# Designing a minibinder against Chryseolinea RelE

The target is the addiction module toxin RelE from Chryseolinea.

Target sequence: MITFTVARISQFDSTIQRVYKLIRDSKCLLDPFIEEYEDSNLEGELTAIYQIIEDVANCKVHPKCKKLRLGKSKIQGYEAKSKHLRTYFFHEKGTGQIVVIGGTKKNQAQDIDRFKKIIKEYQRFKGG

Starting minibinder: SDDALDRFFWQQYEILADFFRLLLENSEYGSGSGDVSEADLDRLFAAHKDANREAFVANGQPEADFDEFWERFKREFRRRRRAQ

Modelled complex:
Amino acid sequence: MITFTVARISQFDSTIQRVYKLIRDSKCLLDPFIEEYEDSNLEGELTAIYQIIEDVANCKVHPKCKKLRLGKSKIQGYEAKSKHLRTYFFHEKGTGQIVVIGGTKKNQAQDIDRFKKIIKEYQRFKGG
Amino acid sequence: SDDALDRFFWQQYEILADFFRLLLENSEYGSGSGDVSEADLDRLFAAHKDANREAFVANGQPEADFDEFWERFKREFRRRRRAQ
């Protein structure tokens, strides 16, 4: 059975809403994305995405954050975007913001589909 | 400037409203029954006004437009709460 936990993202320890990364079967889904781009020519875009997540966690307007439709789910999904990179997160009552995966502009449709699938897995885990 | 404000408002309304609803769920505002007083809403909006003014300007919007943006946000947020 797929299991989930969450871990705080330490860079966001003082935001109004708590910010977590999602761990599926003991692996952080976000880490491969961060590791790929943190030492690349797109490191500045990761910094910009982290600023978007921080602003949103502080309940501020940001034009680079968009709401996603997740079908029948009551969970609201969001996309934080830079020129080439995206991150996908949702909000859970009682927990905060949970950052799930990252990807590129080129792969956006596939990444949104993957995000939706992970949300469904998460809902089954939480619901039973 | 009116067209630009309209575009920014509708671009930002849904997600900002989502976050304000979550604040109401997770704070001393409102009861478990879901009723939130007008005074509670006034406090919530006042508590976040300055931070949103700074974000509004930082994202390229003229500071002179902020009071109109904020009054529209508060009005639309109340309107949609009453309609639900």
């Amino acid at each position: 059975m797929i299991t989930f936990t969450v871990a705080r993202i330490s860079q966001f320890d003082s935001t109004i809403q708590r910010v977590y990364k999602l761990i599926r079967d003991s692996k952080c889904l976000l880490d491969p994305f961060i590791e790929e781009y943190e030492d690349s020519n797109l490191e500045g875009e990761l910094t910009a995405i982290y600023q978007i997540i921080e602003d949103v966690a502080n309940c501020k307007v940001h034009p680079k954050c968009k709401k996603l439709r997740l079908g029948k789910s009551k969970i609201q999904g969001y996309e934080a975007k830079s020129k080439h990179l995206r991150t996908y997160f949702f909000h859970e009552k009682g927990t905060g913001q949970i950052v799930v995966i990252g990807g590129t502009k080129k792969n956006q449709a596939q990444d949104i589909d993957r995000f939706k699938k992970i949300i469904k897995e998460y809902q089954r885990f939480k619901g039973g | 400037s009116d067209d630009a404000l309209d575009r920014f408002f509708w671009q930002q309304y849904e997600i900002l409203a989502d976050f304000f609803r979550l604040l109401l769920e997770n704070s001393e505002y409102g009861s478990g029954s879901g009723d939130v007083s007008e005074a509670d809403l006034d406090r919530l909006f006042a508590a976040h006004k300055d931070a949103n003014r700074e974000a509004f300007v930082a994202n390229g919007q003229p500071e002179a437009d902020f009071d109109e943006f904020w009054e529209r946000f508060k009005r639309e947020f109340r309107r949609r709460r009453r309609a639900q």

All structures and effects on binding described here are computed, and none has been checked by experiment.

## Phe20→Glu + Phe56→Val + Asn59→Gln

Q: How do these swaps in the binder's first two helices fare?

A: The variant scores far below the incumbent, here the starting design, and cannot be placed reliably on the target. Originally, Phe20 grazes the target's Cys59, Phe56 grazes its Val61, and Asn59 rests on its Pro63. Removing both aromatic rings might loosen the binder's helical packing, but the swaps' effects cannot be separated.

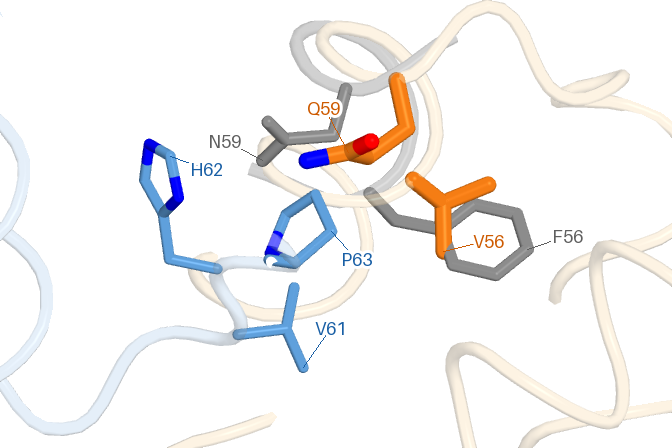
Asn59→Gln and Phe56→Val laid onto the earlier pose, with old side chains gray, new ones orange, and target Val61, His62 and Pro63 blue. Only one of the repeated predictions is pictured each time, with dashes for its possible hydrogen bonds; the text goes by what most predictions agree on, which may be fewer bonds.

## Leu22→Arg + Leu23→Met + Asn59→Asp

Q: What happens when this trio adds two charges to the binder?

A: It is predicted to bind much worse, with no dependable pose. In the incumbent, Leu22, Leu23 and Asn59 lie against the target's His91, Cys59 and Pro63, respectively. Burying charges at such contacts could be costly, though no single swap can be blamed.

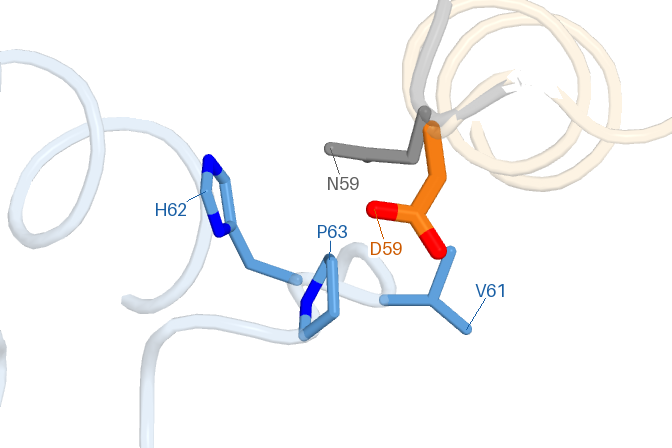
Asn59→Asp laid onto the earlier pose, beside target Val61, His62 and Pro63.

## Asp18→Asn

Q: What does neutralizing this side chain in helix 1 do?

A: The swap is predicted to be very harmful, leaving the pose uncertain. The binder's Asp18 forms a salt bridge with the target's Lys67 and a hydrogen bond with its Tyr78. Asparagine has nearly the same shape, so the missing charge is the likely cause.

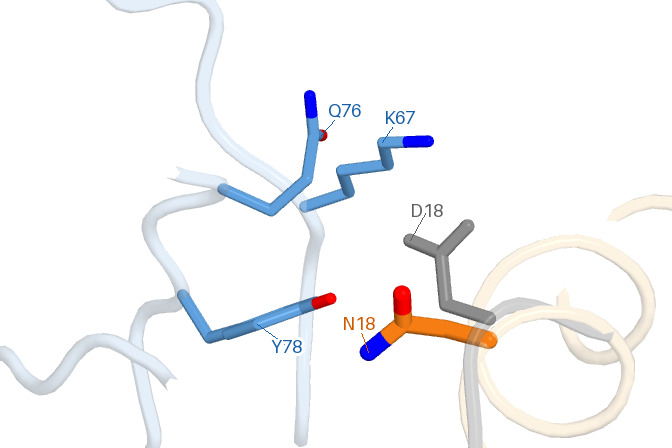
Asp18→Asn laid onto the earlier pose, beside target Lys67, Gln76 and Tyr78.

## Asn59→Gln

Q: How does lengthening this amide in helix 2 fare alone?

A: The modelled interaction gets weaker. Gln59 keeps asparagine's contact with the target's Pro63 and also packs against and hydrogen-bonds to its His62, while the binder's Phe20 settles onto target Cys59. These added contacts do not explain the decline.

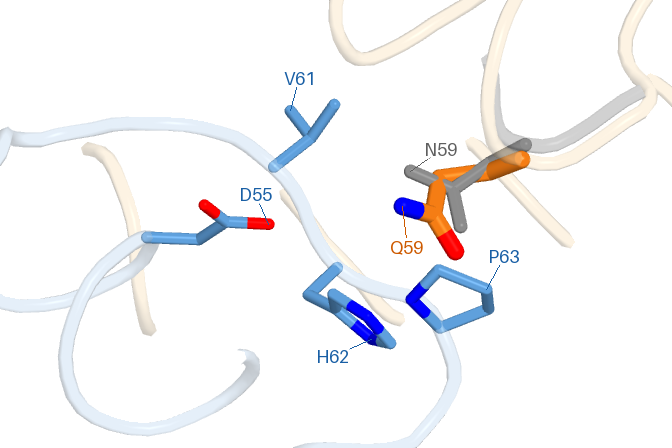
Asn59→Gln with target Asp55, Val61, His62 and Pro63.

## Leu22→Ala

Q: What comes of trimming this leucine in helix 1?

A: The variant scores above the incumbent and replaces it. Alanine still touches the target's His91, and the binder's Leu16 and Phe20 gain contact with target Lys60 and Cys59, respectively. The smaller side chain may let the helix sit closer.

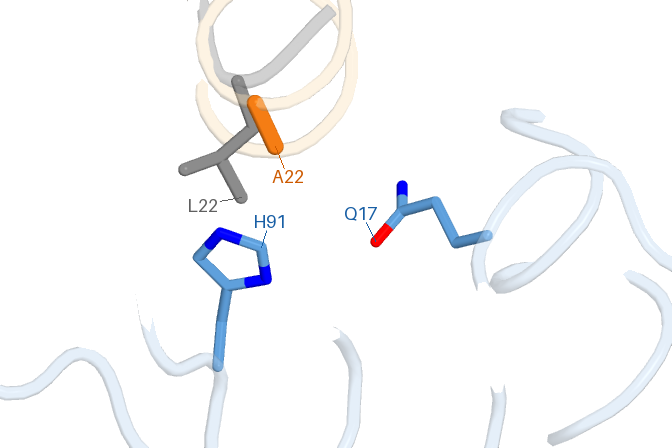
Leu22→Ala with target Gln17 and His91.

## Ala58→Leu

Q: Does extra bulk at this helix 2 position matter?

A: It is predicted to be harmless but brings no gain, so the incumbent stays. Neither alanine nor leucine makes lasting contact with the target.

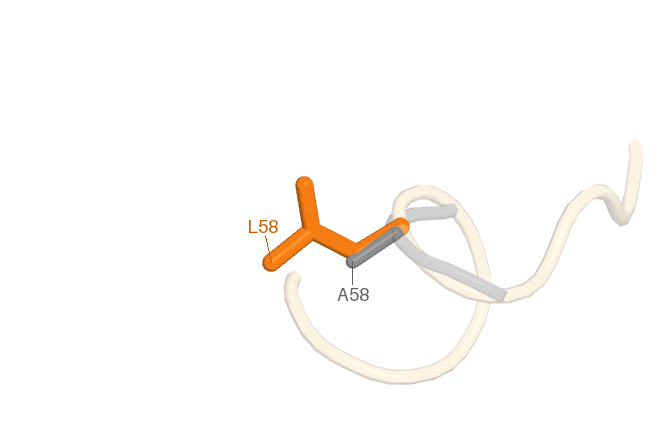
Ala58→Leu, with no target residue close enough to draw.

## Ile15→Leu + Phe19→Ala + Asn26→Glu

Q: How does this reshaping of helix 1 turn out?

A: The variant is predicted to bind better and becomes the incumbent. Ile15 touches the target's Cys65, Lys66, Lys67 and Tyr78, whereas Leu15 trades the lysines for Val56. Phe19 covers the target's Val56, Cys59 and Tyr78, while Ala19 keeps only Cys59. Position 26 skims target Gly94 either way.

Elsewhere, the binder's Asp18 gains contact with target Gln76, and its Phe20 leaves target Cys59. Leucine may fill hydrophobic space that the ring vacates, but the credit belongs to the set.

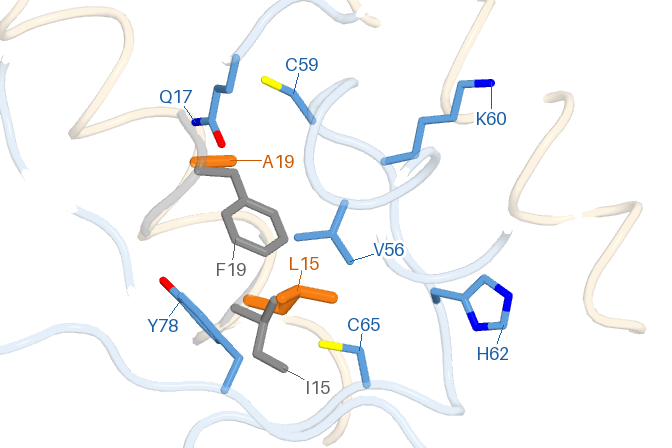
Ile15→Leu and Phe19→Ala with target Val56, Cys59, Cys65 and Tyr78.

## Ala58→Leu

Q: What does this swap do alongside the reshaped helix 1?

A: Here the modelled interaction gets much weaker, and Ala58 stays. Neither side chain touches the target consistently, so the contacts offer no explanation. A swap's predicted effect need not carry over between designs.

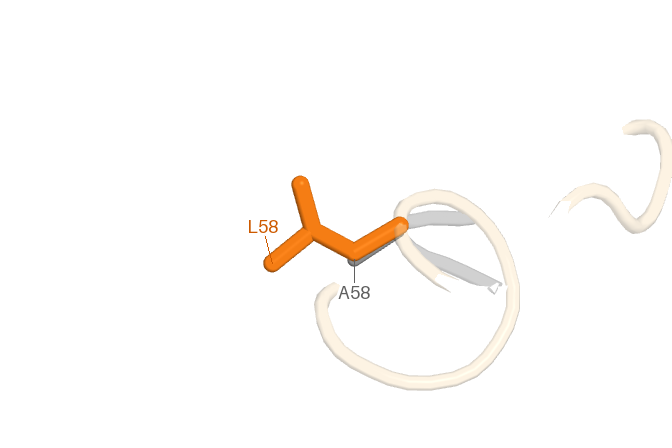
Ala58→Leu, with no target residue within drawing range.

## Gln12→Ala

Q: What follows from shortening this glutamine in helix 1?

A: The variant scores below the incumbent. Gln12 lies against the target's Val61 and His62 and hydrogen-bonds to the His62 backbone, whereas alanine reaches only Val61. The binder's Asp18 also loses touch with target Gln76. Glutamine's reach and polar tip probably suit this loop.

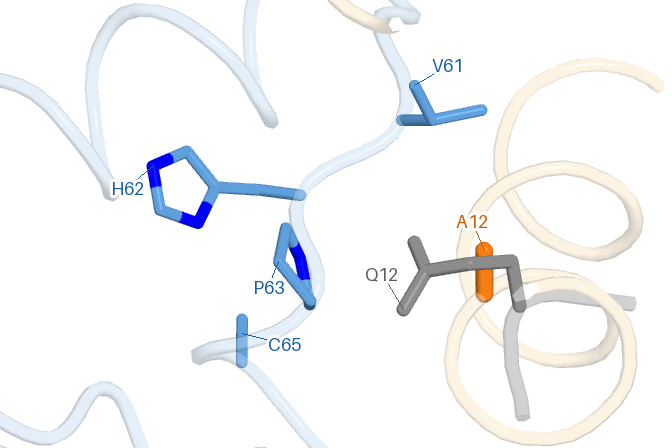
Gln12→Ala with target Val61, His62, Pro63 and Cys65.

## Leu16→Val + His48→Phe + Ala55→Ser

Q: How do these swaps around the target's Cys59–Val61 loop fare?

A: Together they are predicted to be very harmful. Position 16 shifts from the target's Lys60 to its Val61. Phe48 packs against target Ile16 and Cys59, which histidine only brushes. Ser55 keeps alanine's contact with target Lys60 and adds a hydrogen bond to the Val61 backbone.

The binder's Phe20 regains target Cys59, but its Phe8 loses target Val61. Valine's poor fit to helices may contribute, as the contacts hardly account for so large a drop.

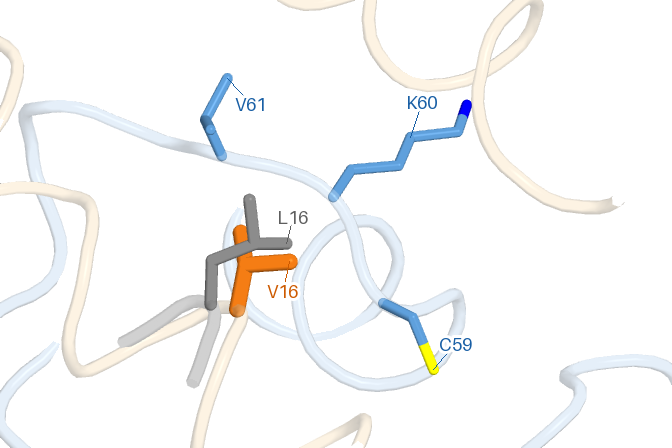
Leu16→Val with target Cys59, Lys60 and Val61.

## Asp18→Asn

Q: How does the neutral amide fare now that Leu15 and Ala19 are nearby?

A: The variant is predicted to bind far worse, and no convincing pose emerges. The incumbent's Asp18 touches the target's Gln76 and Tyr78, hydrogen-bonds to that tyrosine and pairs with Lys67. The charge seems just as necessary in this setting.

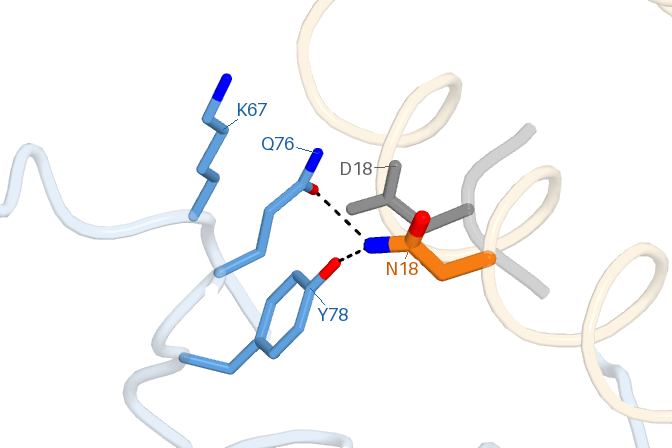
Asp18→Asn with target Lys67, Gln76 and Tyr78.

## Asn52→Gln

Q: What is the effect of one extra methylene at this helix 2 position?

A: The variant falls far below the incumbent, without a settled pose. The binder's Asn52 hydrogen-bonds to the backbone of the target's Cys59 and Val61. Such bonds demand precise geometry, and glutamine probably carries the same amide too far.

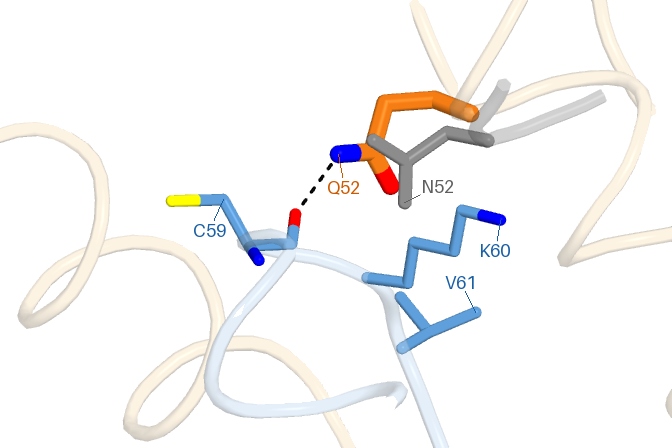
Asn52→Gln with target Cys59, Lys60 and Val61.

## Asp18→Ser

Q: What happens with a small hydroxyl in place of the carboxylate?

A: A large loss of binding is predicted, and the pose is again unreliable. Serine cannot reproduce Asp18's salt bridge to target Lys67 and may fall short of target Tyr78. Like asparagine, it suggests that polarity alone is insufficient.

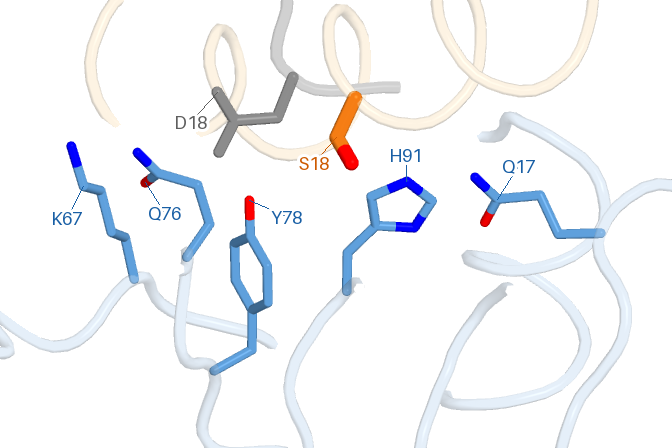
Asp18→Ser with target Lys67, Gln76, Tyr78 and His91.

## Leu16→Met + His48→Arg + Phe56→Val

Q: How do two longer side chains and a smaller one fare together?

A: The modelled interaction gets far weaker. Met16 extends leucine's contact with the target's Lys60 to Cys59 and Val61. Arg48 exchanges histidine's faint contact with target Ile16 and Cys59 for a hydrogen bond to the target's Asn58 backbone. Position 56 only grazes target Val61, before and after.

Meanwhile, the binder's Phe8 loses target Val61, and its Gln12 stops packing against target His62. The new contacts may displace helix 1, but no individual swap is isolated.

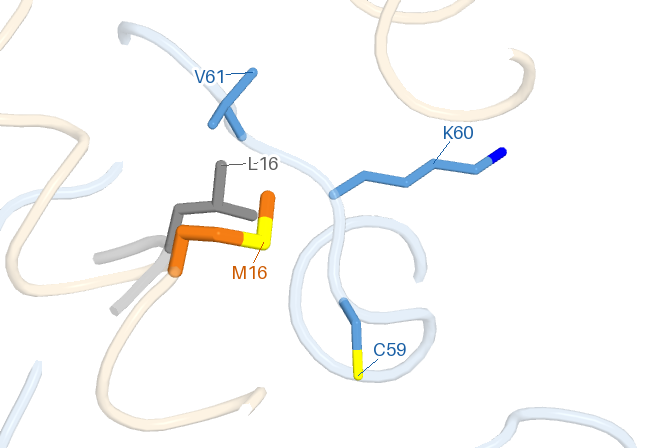
Leu16→Met with target Cys59, Lys60 and Val61.

## Phe8→Leu

Q: What does replacing this ring early in helix 1 do?

A: The swap is predicted to be helpful and joins the incumbent. Phe8 touches the target's Val61 and Pro63, and leucine keeps only Pro63. The binder's Gln11 gains contact with target Lys66 and a hydrogen bond to the Cys65 backbone, while its Asn59 gains one to target Asp55.

In exchange, the binder's Gln12 loses its packing and hydrogen bond with target His62, and its Glu25 leaves target Lys93. The smaller side chain may let the helices settle more favorably overall.

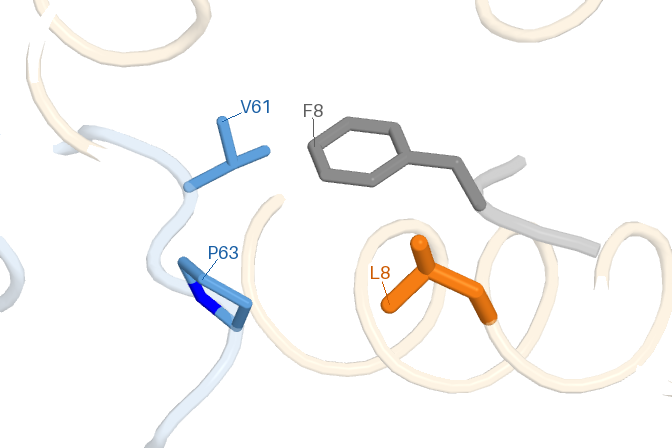
Phe8→Leu with target Val61 and Pro63.

## Ala47→Arg + Asn52→Gln + Arg75→Ala

Q: How does Gln52 fare with these companions in helices 2 and 3?

A: The variant is predicted to bind much worse and has no trustworthy pose. The incumbent's Ala47 and Arg75 make no persistent target contact, while Asn52 holds the backbone of target Cys59 and Val61. Gln52 is the main suspect, given its earlier result alone.

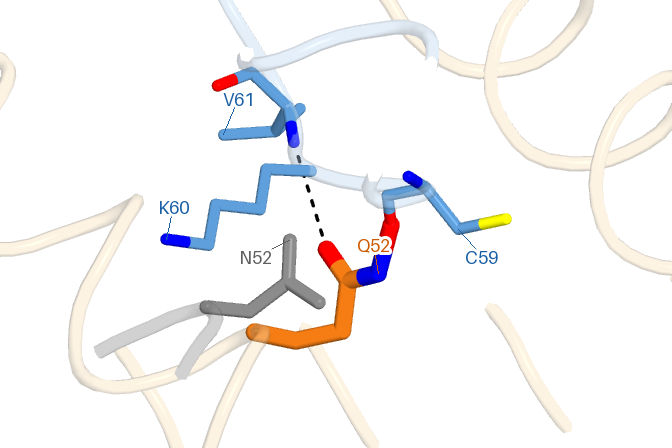
Asn52→Gln with target Cys59, Lys60 and Val61.

## Asp18→Asn

Q: What does this swap do with Leu8 in place?

A: It scores far below the incumbent, and the pose cannot be pinned down. Asp18 nestles among the target's Lys67, Gln76 and Tyr78, keeping its salt bridge and hydrogen bond. The same result in different backgrounds strengthens the case for negative charge here.

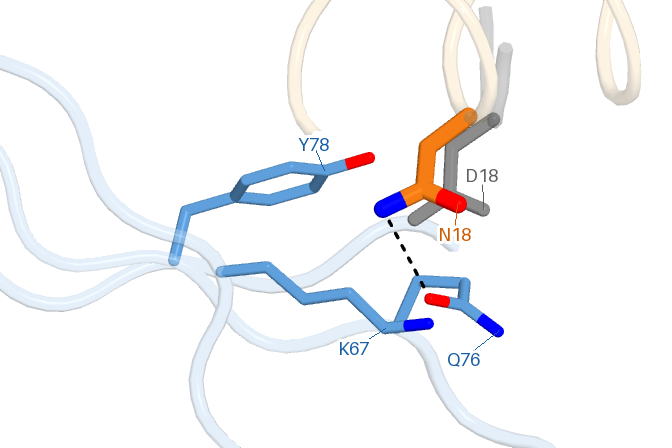
Asp18→Asn with target Lys67, Gln76 and Tyr78.

## Leu15→Ile + Leu16→Ile + Leu23→Tyr

Q: What comes of exchanging these leucines for other hydrophobic shapes?

A: The set is predicted to be very harmful, with no credible pose. In the incumbent, Leu15 contacts the target's Val56, Val61, Cys65 and Tyr78, Leu16 its Val61, and Leu23 its Cys59. Isoleucine's branching near the backbone or tyrosine's bulk could spoil this fit, but their contributions are unresolved.

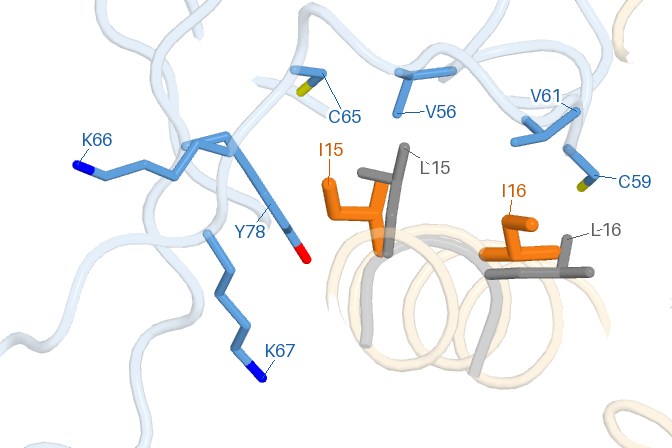
Leu15→Ile and Leu16→Ile with target Val56, Cys59, Val61, Cys65 and Tyr78.

## What the target wants from a binder

The best design carries Phe8→Leu + Ile15→Leu + Phe19→Ala + Leu22→Ala + Asn26→Glu. It scores far above the starting design, with a confidently predicted interface.

Final minibinder: SDDALDRLFWQQYELLADAFRALLEESEYGSGSGDVSEADLDRLFAAHKDANREAFVANGQPEADFDEFWERFKREFRRRRRAQ

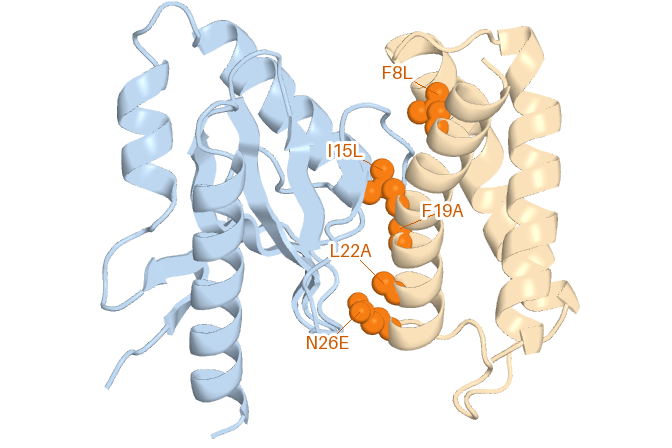
The final complex, with the target pale blue, the binder pale orange and side chains changed from the start as orange spheres.

The predictions most clearly favor two polar anchors on the binder: negatively charged Asp18 facing the target's Lys67 and Tyr78, and the short amide of Asn52 meeting the backbone of its Cys59 and Val61. Among the other binder amides, Gln12 is preferred to alanine and Asn59 to glutamine, and Gln11 hydrogen-bonds to the backbone of target Pro63 and Cys65.

Around these, the models favor moderately sized nonpolar side chains. The binder's Leu8 rests on target Pro63, Leu15 fills the patch around target Val56, Cys65 and Tyr78, and Leu16 and Leu23 cover target Val61 and Cys59. Alanine is favored at binder position 22. Leu15, Ala19 and Glu26 are supported only as a group, with Glu26 ultimately hydrogen-bonding to target His91.

The predictions argue against neutralizing the binder's Asp18, lengthening its Asn52 or assuming that a position off the interface, such as its Ala58, is free to change. Nor do they reward extra contacts for their own sake: against this target, a smaller side chain that lets its neighbors settle can be the better choice.